# A helical minibinder against an invasion-associated locus B protein

A tyrosine on one of the target's strands gave this site its character, with an isoleucine, a tyrosine and an arginine of the starting binder gathered against it. The target was an invasion-associated locus B family protein from Hyphomicrobiales, possibly a single domain of it, and the binder was a 75-residue miniprotein with three helices. All structures were generated by modelling, and all effects on binding were predicted from those models, with nothing measured.

Target sequence: MSHIDRYIIAFFVFLFVMSTAYADNHDNKPSWDKICETKDVNTICQISFGQNMDYGDQTVWYSRVGVVELNGEQKKLFIHAPLGVKIQSGVLYQIDDNQTNSMPYNACYNVQGCQGLLEIDDTVIQQLKDGNVIKMRFISVNGKAIDASVSLMGFTKAYNK

Starting binder: SLTQEEIAYSLAARAYKQLTDPENDNDEDIISGYIAFLVANGIPPGKATPETRKAFREFLEKNAERLRKILEAEQ

In silico complex, binder last:
């Protein structure tokens, strides 16, 4: 694992911890958002979409998918899997009708879930920009499949901010 | 190392602790346990309903003795 990869992973651990109990009270509709942070000479940007669950009268998110870029150059696709997934199974994803791909989990935490991280190139970025949906499949600790779909509407606008 | 069942019951125990503490209003552990319950049962959290929330509470009650033991062991 490179020094740069450890820096990216530390950034994700920070966002993962901050966001596991986040509630969006005013805009109940999730959207693609870009968040950037500069530390020292490095700028890390995350372009992502949180998946939501209603709990009582509040909305919380339980999973997140997106792209992280270091200094506009190194691009990775990430999927924050919900609590309760089977670590060994990884996560499957498919952008529209392109080939289905497997993403192994990069970091897992006992009570917070698992994060997958996969290096991508501009071809995958273009698929996200041109596409309509990204589908994901998680395998639960009990071997059951959990499917999720996220609209790519708004990805290009967020990515180009 | 903990089995996947032991991890699932640990998350349920944390939710149970928060639900039985009259001074606690921290929903984070309750919500985390609920999400893990839904996922373990093959239910996408985005498709949760009042019925799945009731099922979660019934699960906690049915397993209360085991959950209390887990909490005692974790200290």
């Amino acid at each position: 694992m490179s020094h740069i990869d450890r820096y990216i992973i530390a950034f994700f651990v920070f966002l993962f911890v901050m966001s596991t109990a986040y509630a969006d009270n005013h805009d109940n509709k999730p959207s693609w958002d870009k968040i950037c942070e500069t530390k020292d000479v490095n700028t890390i940007c995350q372009i992502s979409f949180g998946q939501n669950m209603d709990y009582g009268d509040q909305t919380v998110w339980y999973s997140r998918v997106g792209v992280v870029e270091l200094n506009g150059e190194q691009k990775k696709l990430f999927i924050h899997a919900p609590l309760g997934v089977k670590i060994q199974s990884g996560v499957l994803y498919q952008i529209d009708d392109n080939q289905t791909n497997s993403m192994p989990y990069n970091a897992c935490y006992n009570v917070q879930g698992c994060q997958g991280l996969l290096e991508i190139d501009d071809t995958v970025i273009q698929q996200l920009k041109d596409g309509n949906v990204i589908k994901m499949r998680f395998i639960s600790v009990n071997g059951k499949a959990i499917d999720a779909s996220v609209s790519l509407m708004g990805f290009t606008k967020a990515y180009n901010k | 190392s903990l089995t996947q069942e032991e991890i699932a019951y640990s998350l349920a125990a944390r939710a149970y602790k928060q639900l039985t503490d009259p001074e606690n209003d921290n929903d984070e552990d309750i919500i985390s346990g609920y999400i893990a319950f839904l996922v373990a049962n093959g239910i996408p959290p985005g498709k949760a309903t009042p019925e799945t929330r009731k099922a979660f509470r019934e699960f906690l009650e049915k397993n209360a003795e085991r959950l209390r033991k887990i909490l005692e062991a974790e200290q």

That tyrosine, Y55, formed a largely hydrophobic strand surface with the target's M53, V60 and Y62. Binder helix 2 ran across it to the target loops around L83 and V141. Each design was made from, and compared with, the best one so far, called the reference. Substitutions always refer to the binder.

## Helix 2 and its surroundings

The first design, Y34F+I35L, altered neighbouring helix 2 residues: Y34 lay against the target's M53 and Y55, and I35 against M53 and Y62. Predicted affinity fell. Both replacements kept those partners, but binder V39 lost its contact with target L83. The missing hydroxyl or the altered branching may have disturbed the fit, and the starting sequence remained the reference.

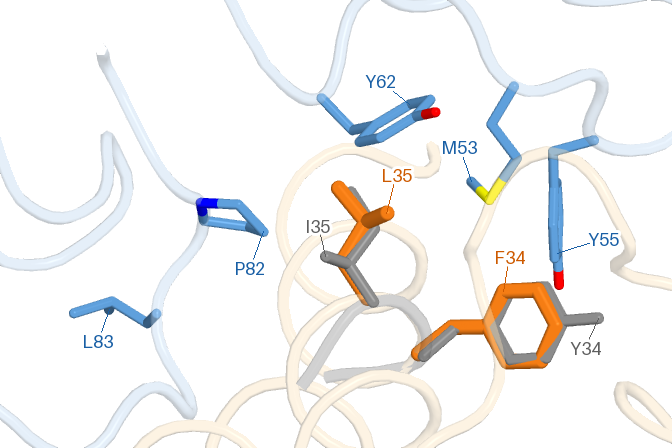
Y34F+I35L beside target M53, Y55 and Y62, with old side chains in gray, new ones in orange and target residues in blue. Dashes in these pictures mark polar contacts in a single prediction; some don't hold up in repeat predictions, and the text doesn't count them.

In Q4G+E28R+A36L, the original Q4 on helix 1 touched target V141, while on helix 2 E28 hydrogen-bonded to target T20 and A36 met L83. The combination was predicted to be tolerated, with no clear change, and was not kept. G4 and R28 had no steady partners, L36 stayed on L83, binder D27 and I30 gained packing on target Y55, and V39 lost target S140. Either the lost contacts mattered little or the gains offset them.

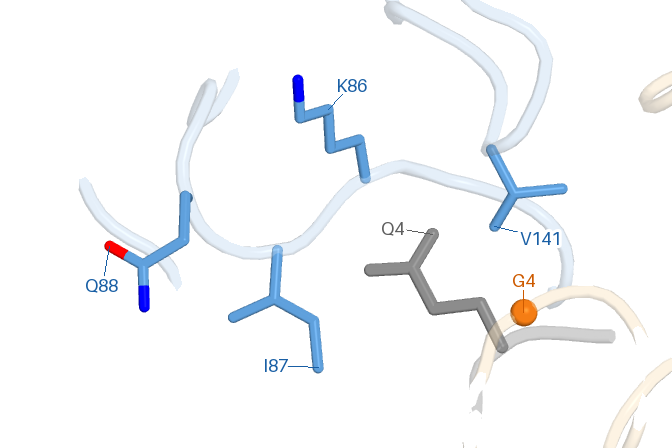
Q4G near target K86, I87, Q88 and V141.

A36Y+A40M+I70L enlarged two helix 2 alanines, A36 against target L83 and A40 with its backbone bonded to target N142, and changed a helix 3 residue with no steady target contact. Predicted affinity fell sharply, and the binder could no longer be placed reliably. Two bulky side chains a turn apart may have crowded the target loops, although no single substitution could be blamed.

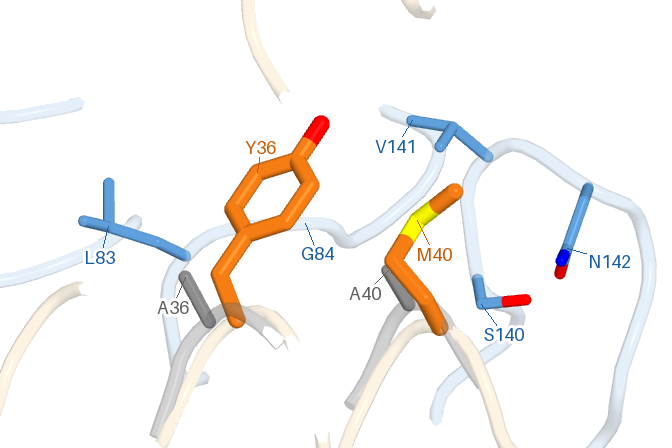
A36Y+A40M with target L83, G84, V141 and N142.

T3S+I35L paired a change at T3, a loop residue with no regular partner, with leucine in place of the isoleucine on target M53 and Y62. This was predicted to be damaging. L35 retained both partners, and binder I30 gained packing on Y55, so the contacts did not explain the loss. Since the first design shared I35L, I suspect that isoleucine's β-branched shape suited this surface better.

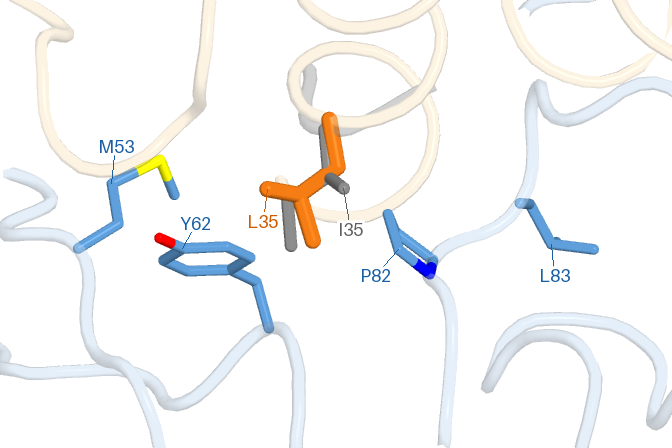
I35L among target M53, Y62, P82 and L83.

## The loops flanking helix 2

D27M+G42P changed a loop residue at either end of the helix. D27 had grazed target Q58, and G42 had lightly touched target K144, A145 and I146. The pair was predicted to be severely damaging, and no dependable complex emerged. Proline cannot adopt many of the backbone angles open to glycine, so a distorted turn is plausible, though methionine may have contributed.

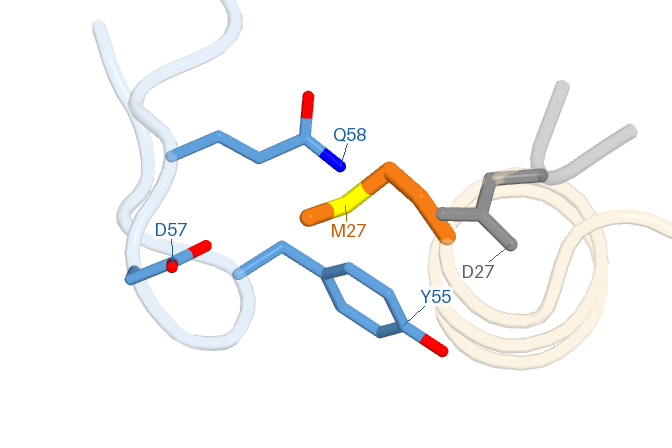
D27M superposed on the reference pose, near target Y55, D57 and Q58.

N41G+G42K+I43R rewrote the exit from helix 2, where all three residues made only glancing contact with the target's K144 to I146 stretch. There was a large fall in predicted affinity, with no convincing binding mode. Glycine 42 had again been removed, and the added positive charges near target K144 offer another possible cause.

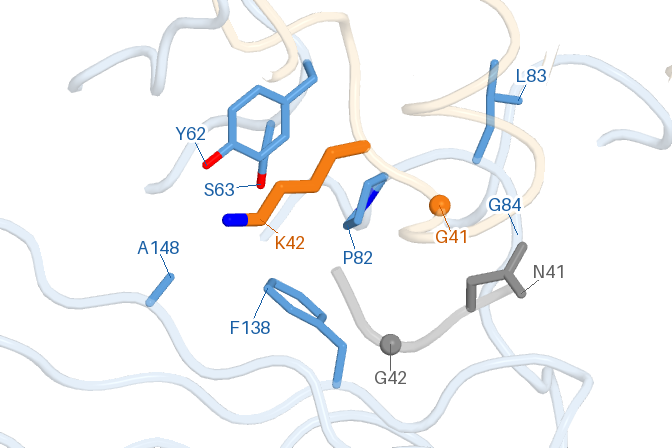
N41G+G42K overlaid on the reference pose, with target Y62, P82, L83 and F138.

## The middle of the interface

In R14H+Y34V+P45I, helix 1 residue R14 had only brushed target V111, whereas Y34 rested on target M53 and Y55, and loop residue P45 on M53 and Y62. Predicted affinity fell steeply, leaving the binder's position uncertain. Giving up an aromatic ring and a rigid proline together probably undermined the packing around M53.

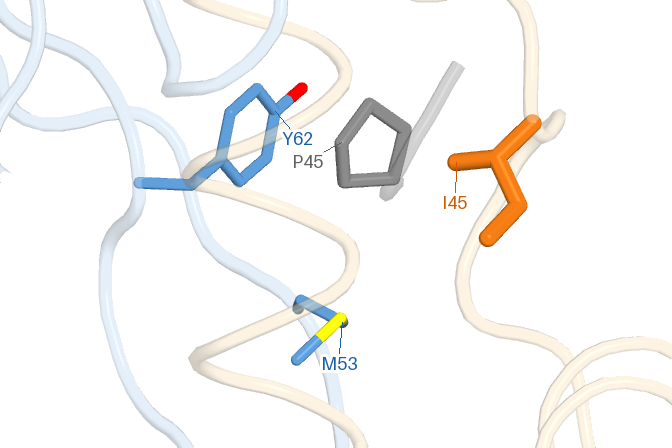
P45I placed on the reference pose beside target M53 and Y62.

L11M+V39A+A40D involved helix 1's contact with target V111 and two helix 2 positions. V39 sat among target P82, L83, G84 and S140, and the A40 backbone bonded to N142. The set was predicted to be highly damaging and gave no trustworthy docking. Alanine may have left a cavity where valine had been, while aspartate may have put a charge where water could not easily reach it.

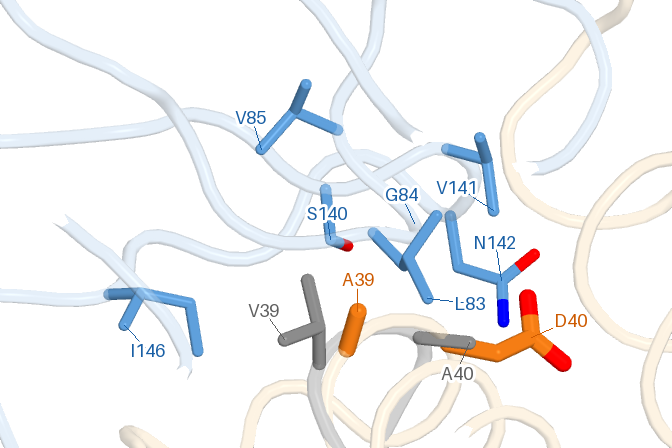
V39A+A40D on the reference pose, with target L83, G84, S140 and N142.

Next came S32G+I35T+R57Q. S32 on helix 2 and R57 on helix 3 had skimmed target L83 and Y55 respectively, while I35 lay on M53 and Y62. Predicted affinity fell a long way, and the modelled arrangement was unreliable. Threonine keeps the β-branch but is smaller and polar, and glycine tends to loosen helices, so either could have been responsible.

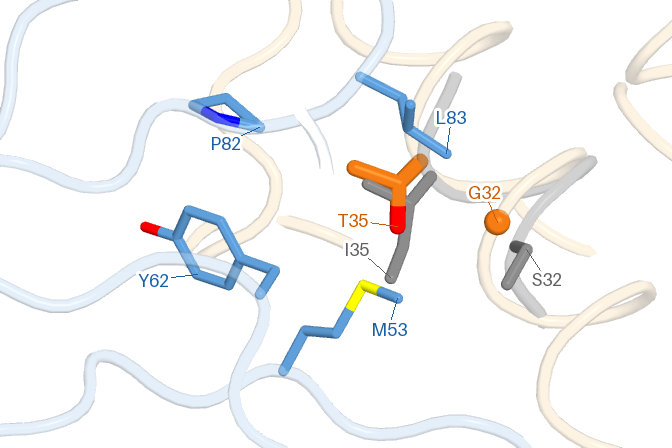
S32G+I35T with target M53, Y62, P82 and L83.

I30W+V39I added bulk to helix 2 at I30, on the fringe of target Y55, and at V39, against the target's P82 to G84 loop and S140. The predicted effect was damaging. W30 both packed against Y55 and hydrogen-bonded to it, while I39 kept P82 and G84 but exchanged L83 and S140 for V85 and I146. A poorer seat for residue 39 may have outweighed the new contacts.

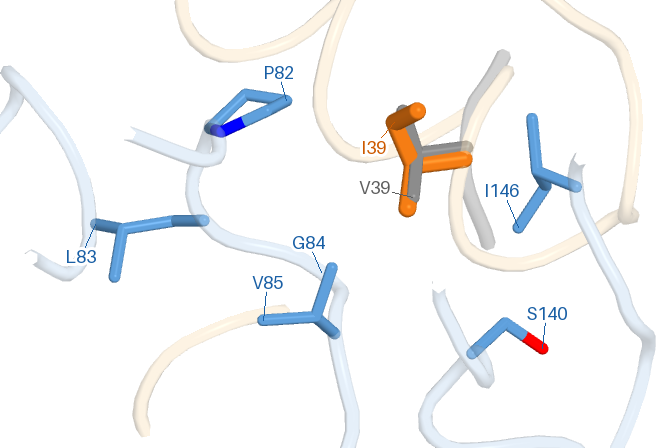
V39I amid target P82, L83, G84, V85, S140 and I146.

E28D+V39A shortened both the glutamate bonded to target T20 and that same valine. Predicted affinity fell heavily, with no well-defined complex. The T20 bond had been lost without net cost in the design containing E28R, which makes V39A the likelier cause. With both smaller and larger replacements faring poorly, valine appeared to match the available space.

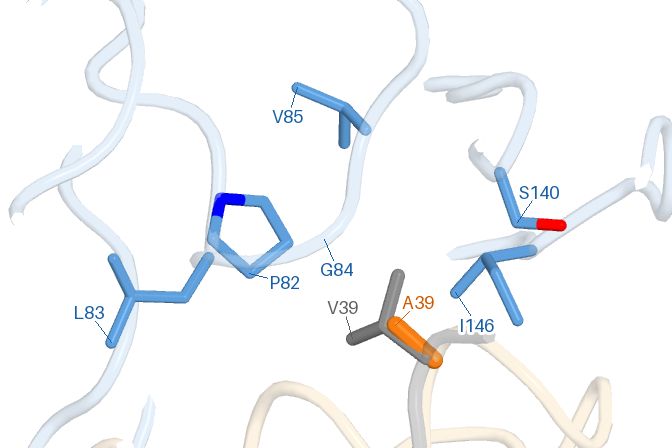
V39A superposed on the reference pose, facing target P82, L83, G84 and S140.

## Helix 1 and the rim of the site

I7R, still made on the starting sequence, replaced a helix 1 isoleucine that lay just within reach of target N110. Predicted affinity rose, and this design became the reference. R7 made only a marginal contact with target I87, so the contacts offered little explanation. A charged side chain may simply suit this peripheral position better than a hydrophobic one.

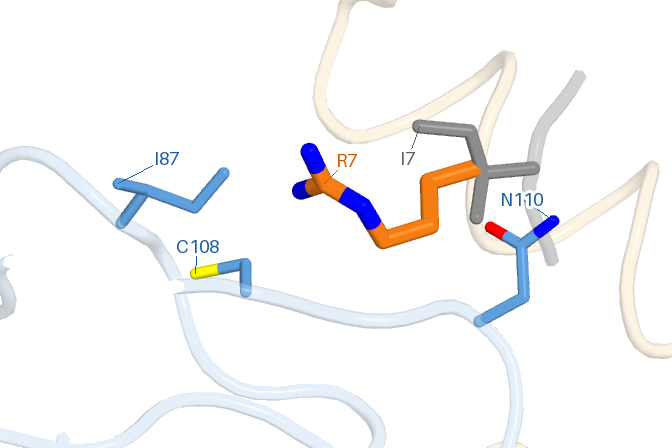
I7R near target I87, C108 and N110.

A36Y+N41Q changed the helix 2 alanine on target L83 and the asparagine that grazed target K144. The pair was predicted to be advantageous and was carried forward with R7. Y36 spread over target L83, G84 and V141, Q41 stayed at the edge of K144, and binder I30 gained packing on Y55. The ring's broader coverage is an attractive explanation, although it was not tested alone. The earlier collapse with A36Y evidently depended on its sequence context.

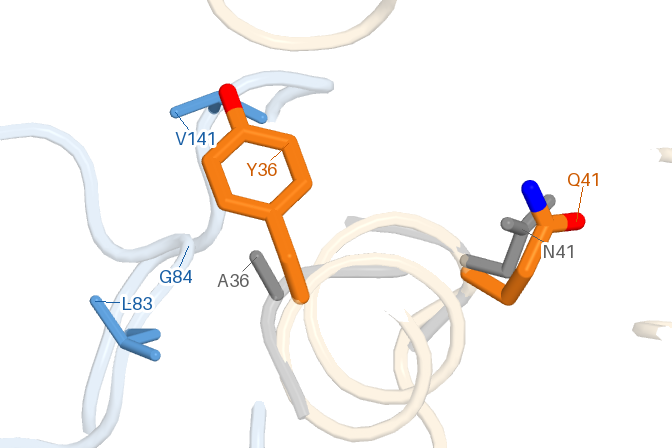
A36Y+N41Q with target L83, G84 and V141.

S10A+N24D+P44D altered two residues without steady target contacts, in helix 1 and the following loop, and a loop proline resting on target I146. Predicted affinity rose again, and all three joined the reference. D44 kept I146 and added a hydrogen bond to target Y62. Binder D25 now hydrogen-bonded to target Y55, including through the backbone, and N26 to target Q58, while Y55 lost its packing with I30 and its hydrogen bond with binder R53. Polar anchoring at both ends of helix 2 may explain the gain, which could not be assigned to one substitution.

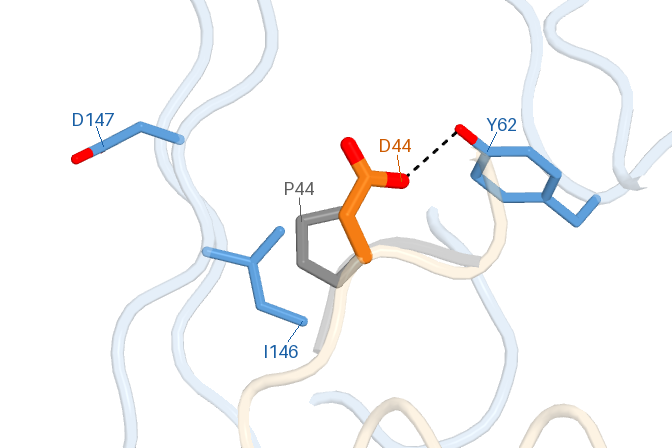
P44D beside target Y62, I146 and D147.

## From the target's loops to its strands

In Q4E+A40M+Q41N, Q4 by now had no steady partner, A40 made backbone hydrogen bonds to target S140 and N142, and Q41 brushed K144. The substitutions were predicted to be damaging. E4 and M40 both reached target V141, but the S140 bond disappeared, as did the bonds from binder D25 and N26. Binder D27 bonded to Q58 instead, and I30 returned to Y55. As both designs with A40M lost ground, a small residue there may let the backbone approach more closely.

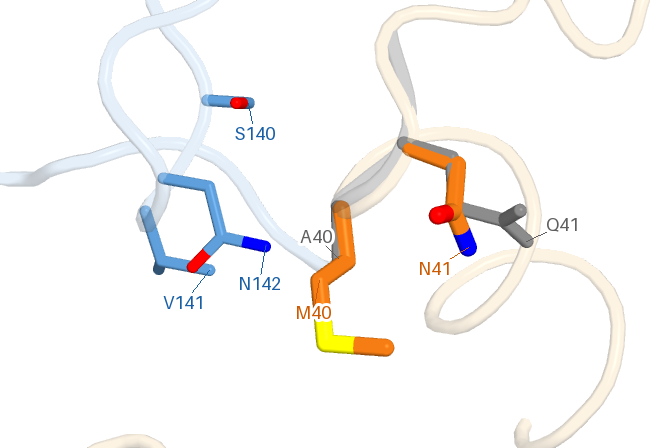
A40M+Q41N near target S140, V141 and N142.

E28V+Y36I+L38M lay entirely in helix 2, where Y36 covered target L83 and G84, and E28 and L38 lightly touched target Y22 and M53 respectively. A large fall in predicted affinity followed. I36 kept the tyrosine's partners, V28 settled against Y22, and M38 stayed marginal. Binder Q4 and I30 gained packing on V141 and Y55, but the D25 and N26 hydrogen bonds were lost. The extra packing apparently could not make up for those bonds, the aromatic ring, or both.

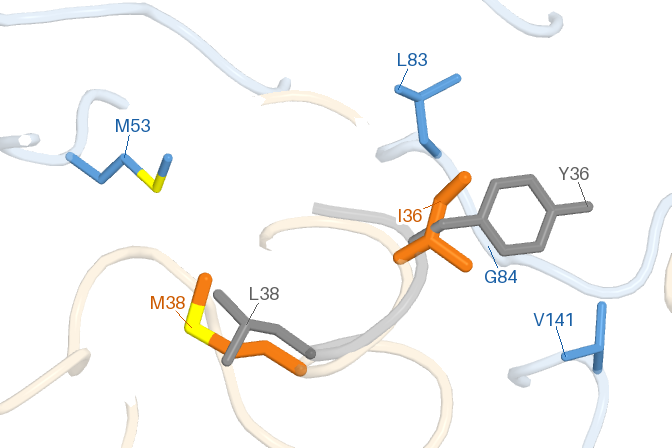
Y36I+L38M with target M53, L83, G84 and V141.

I35L+R53Q changed the isoleucine that now touched target M53, Y62 and L83, and the helix 3 arginine lying against target Y55. It was predicted to be severely damaging, and the binder found no reliable position. Every design containing I35L had fared worse, and shortening the arginine may have compounded the loss here.

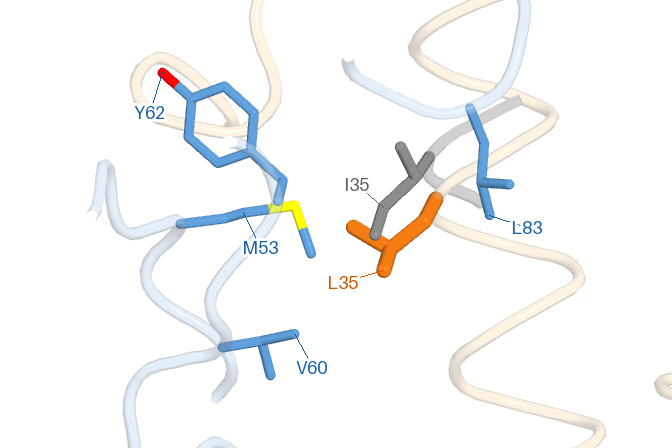
I35L overlaid on the reference pose, among target M53, V60, Y62 and L83.

G46K added a side chain to a loop glycine whose backbone hydrogen-bonded to target Y62. Predicted affinity fell. K46 lay against Y62 and bonded to target Q51, but the backbone bond was gone, and binder I35 and A48 lost target L83 and M53 respectively. Glycine probably allowed a close approach of the loop that lysine could not reproduce.

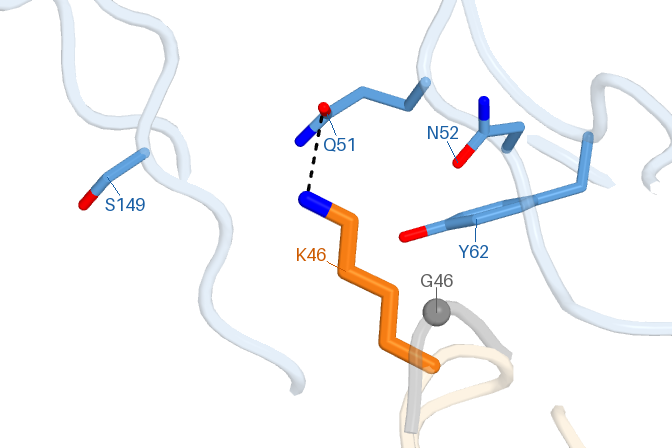
G46K near target Q51, N52, Y62 and S149.

I31E+I35N replaced two helix 2 isoleucines, I31 against target Y22, Y55 and V60, and I35 against M53, Y62 and L83. The predicted damage was large, and no credible complex remained. Burying a carboxylate and an amide against this mostly nonpolar surface would probably cost them their hydration with little in return.

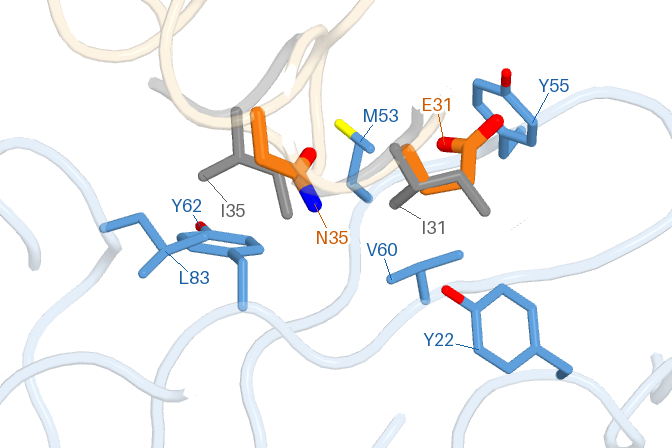
I31E+I35N on the reference pose, with target Y22, M53, Y55, V60, Y62 and L83.

## The interface as a whole

The best design carried I7R+S10A+N24D+A36Y+N41Q+P44D. Its predicted affinity was far above that of the start, and its interface was modelled with confidence.

Final binder: SLTQEERAYALAARAYKQLTDPEDDNDEDIISGYIYFLVAQGIDPGKATPETRKAFREFLEKNAERLRKILEAEQ

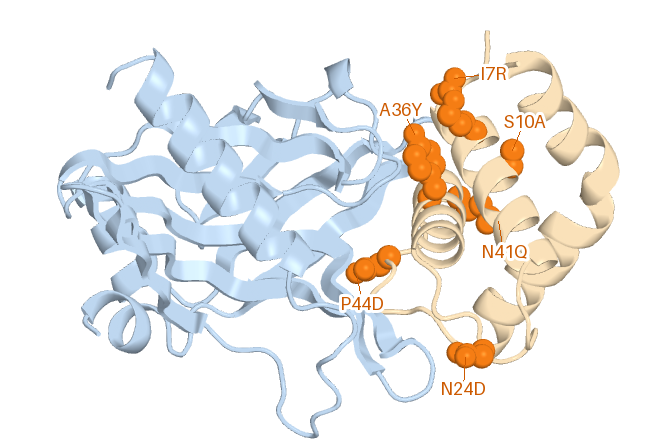
The final complex, with the target in pale blue, the binder in pale orange and side chains that differ from the start as orange spheres.

The predictions favored a closely fitted hydrophobic face on helix 2: isoleucines at 31 and 35 and tyrosine at 34 over the target's M53, Y55 and Y62 surface, with tyrosine at 36 and valine at 39 against target L83 and G84. Small residues were preferred where the backbone made hydrogen bonds, alanine at 40 for target S140 and N142, and glycine at 46 for Y62. Around this core, the favored binder kept G42, P45 and R53, carried arginine at 7, and used D25, N26 and D44 to bond to target Y55, Q58 and Y62 respectively.

The predictions argued against polar residues at 31 and 35, leucine at 35, resizing 39, enlarging 40 and replacing the glycines at 42 and 46, although most of these lessons rest on combined substitutions. Added contacts alone were a poor guide, and the models favored building around the rim while preserving the fit of the core.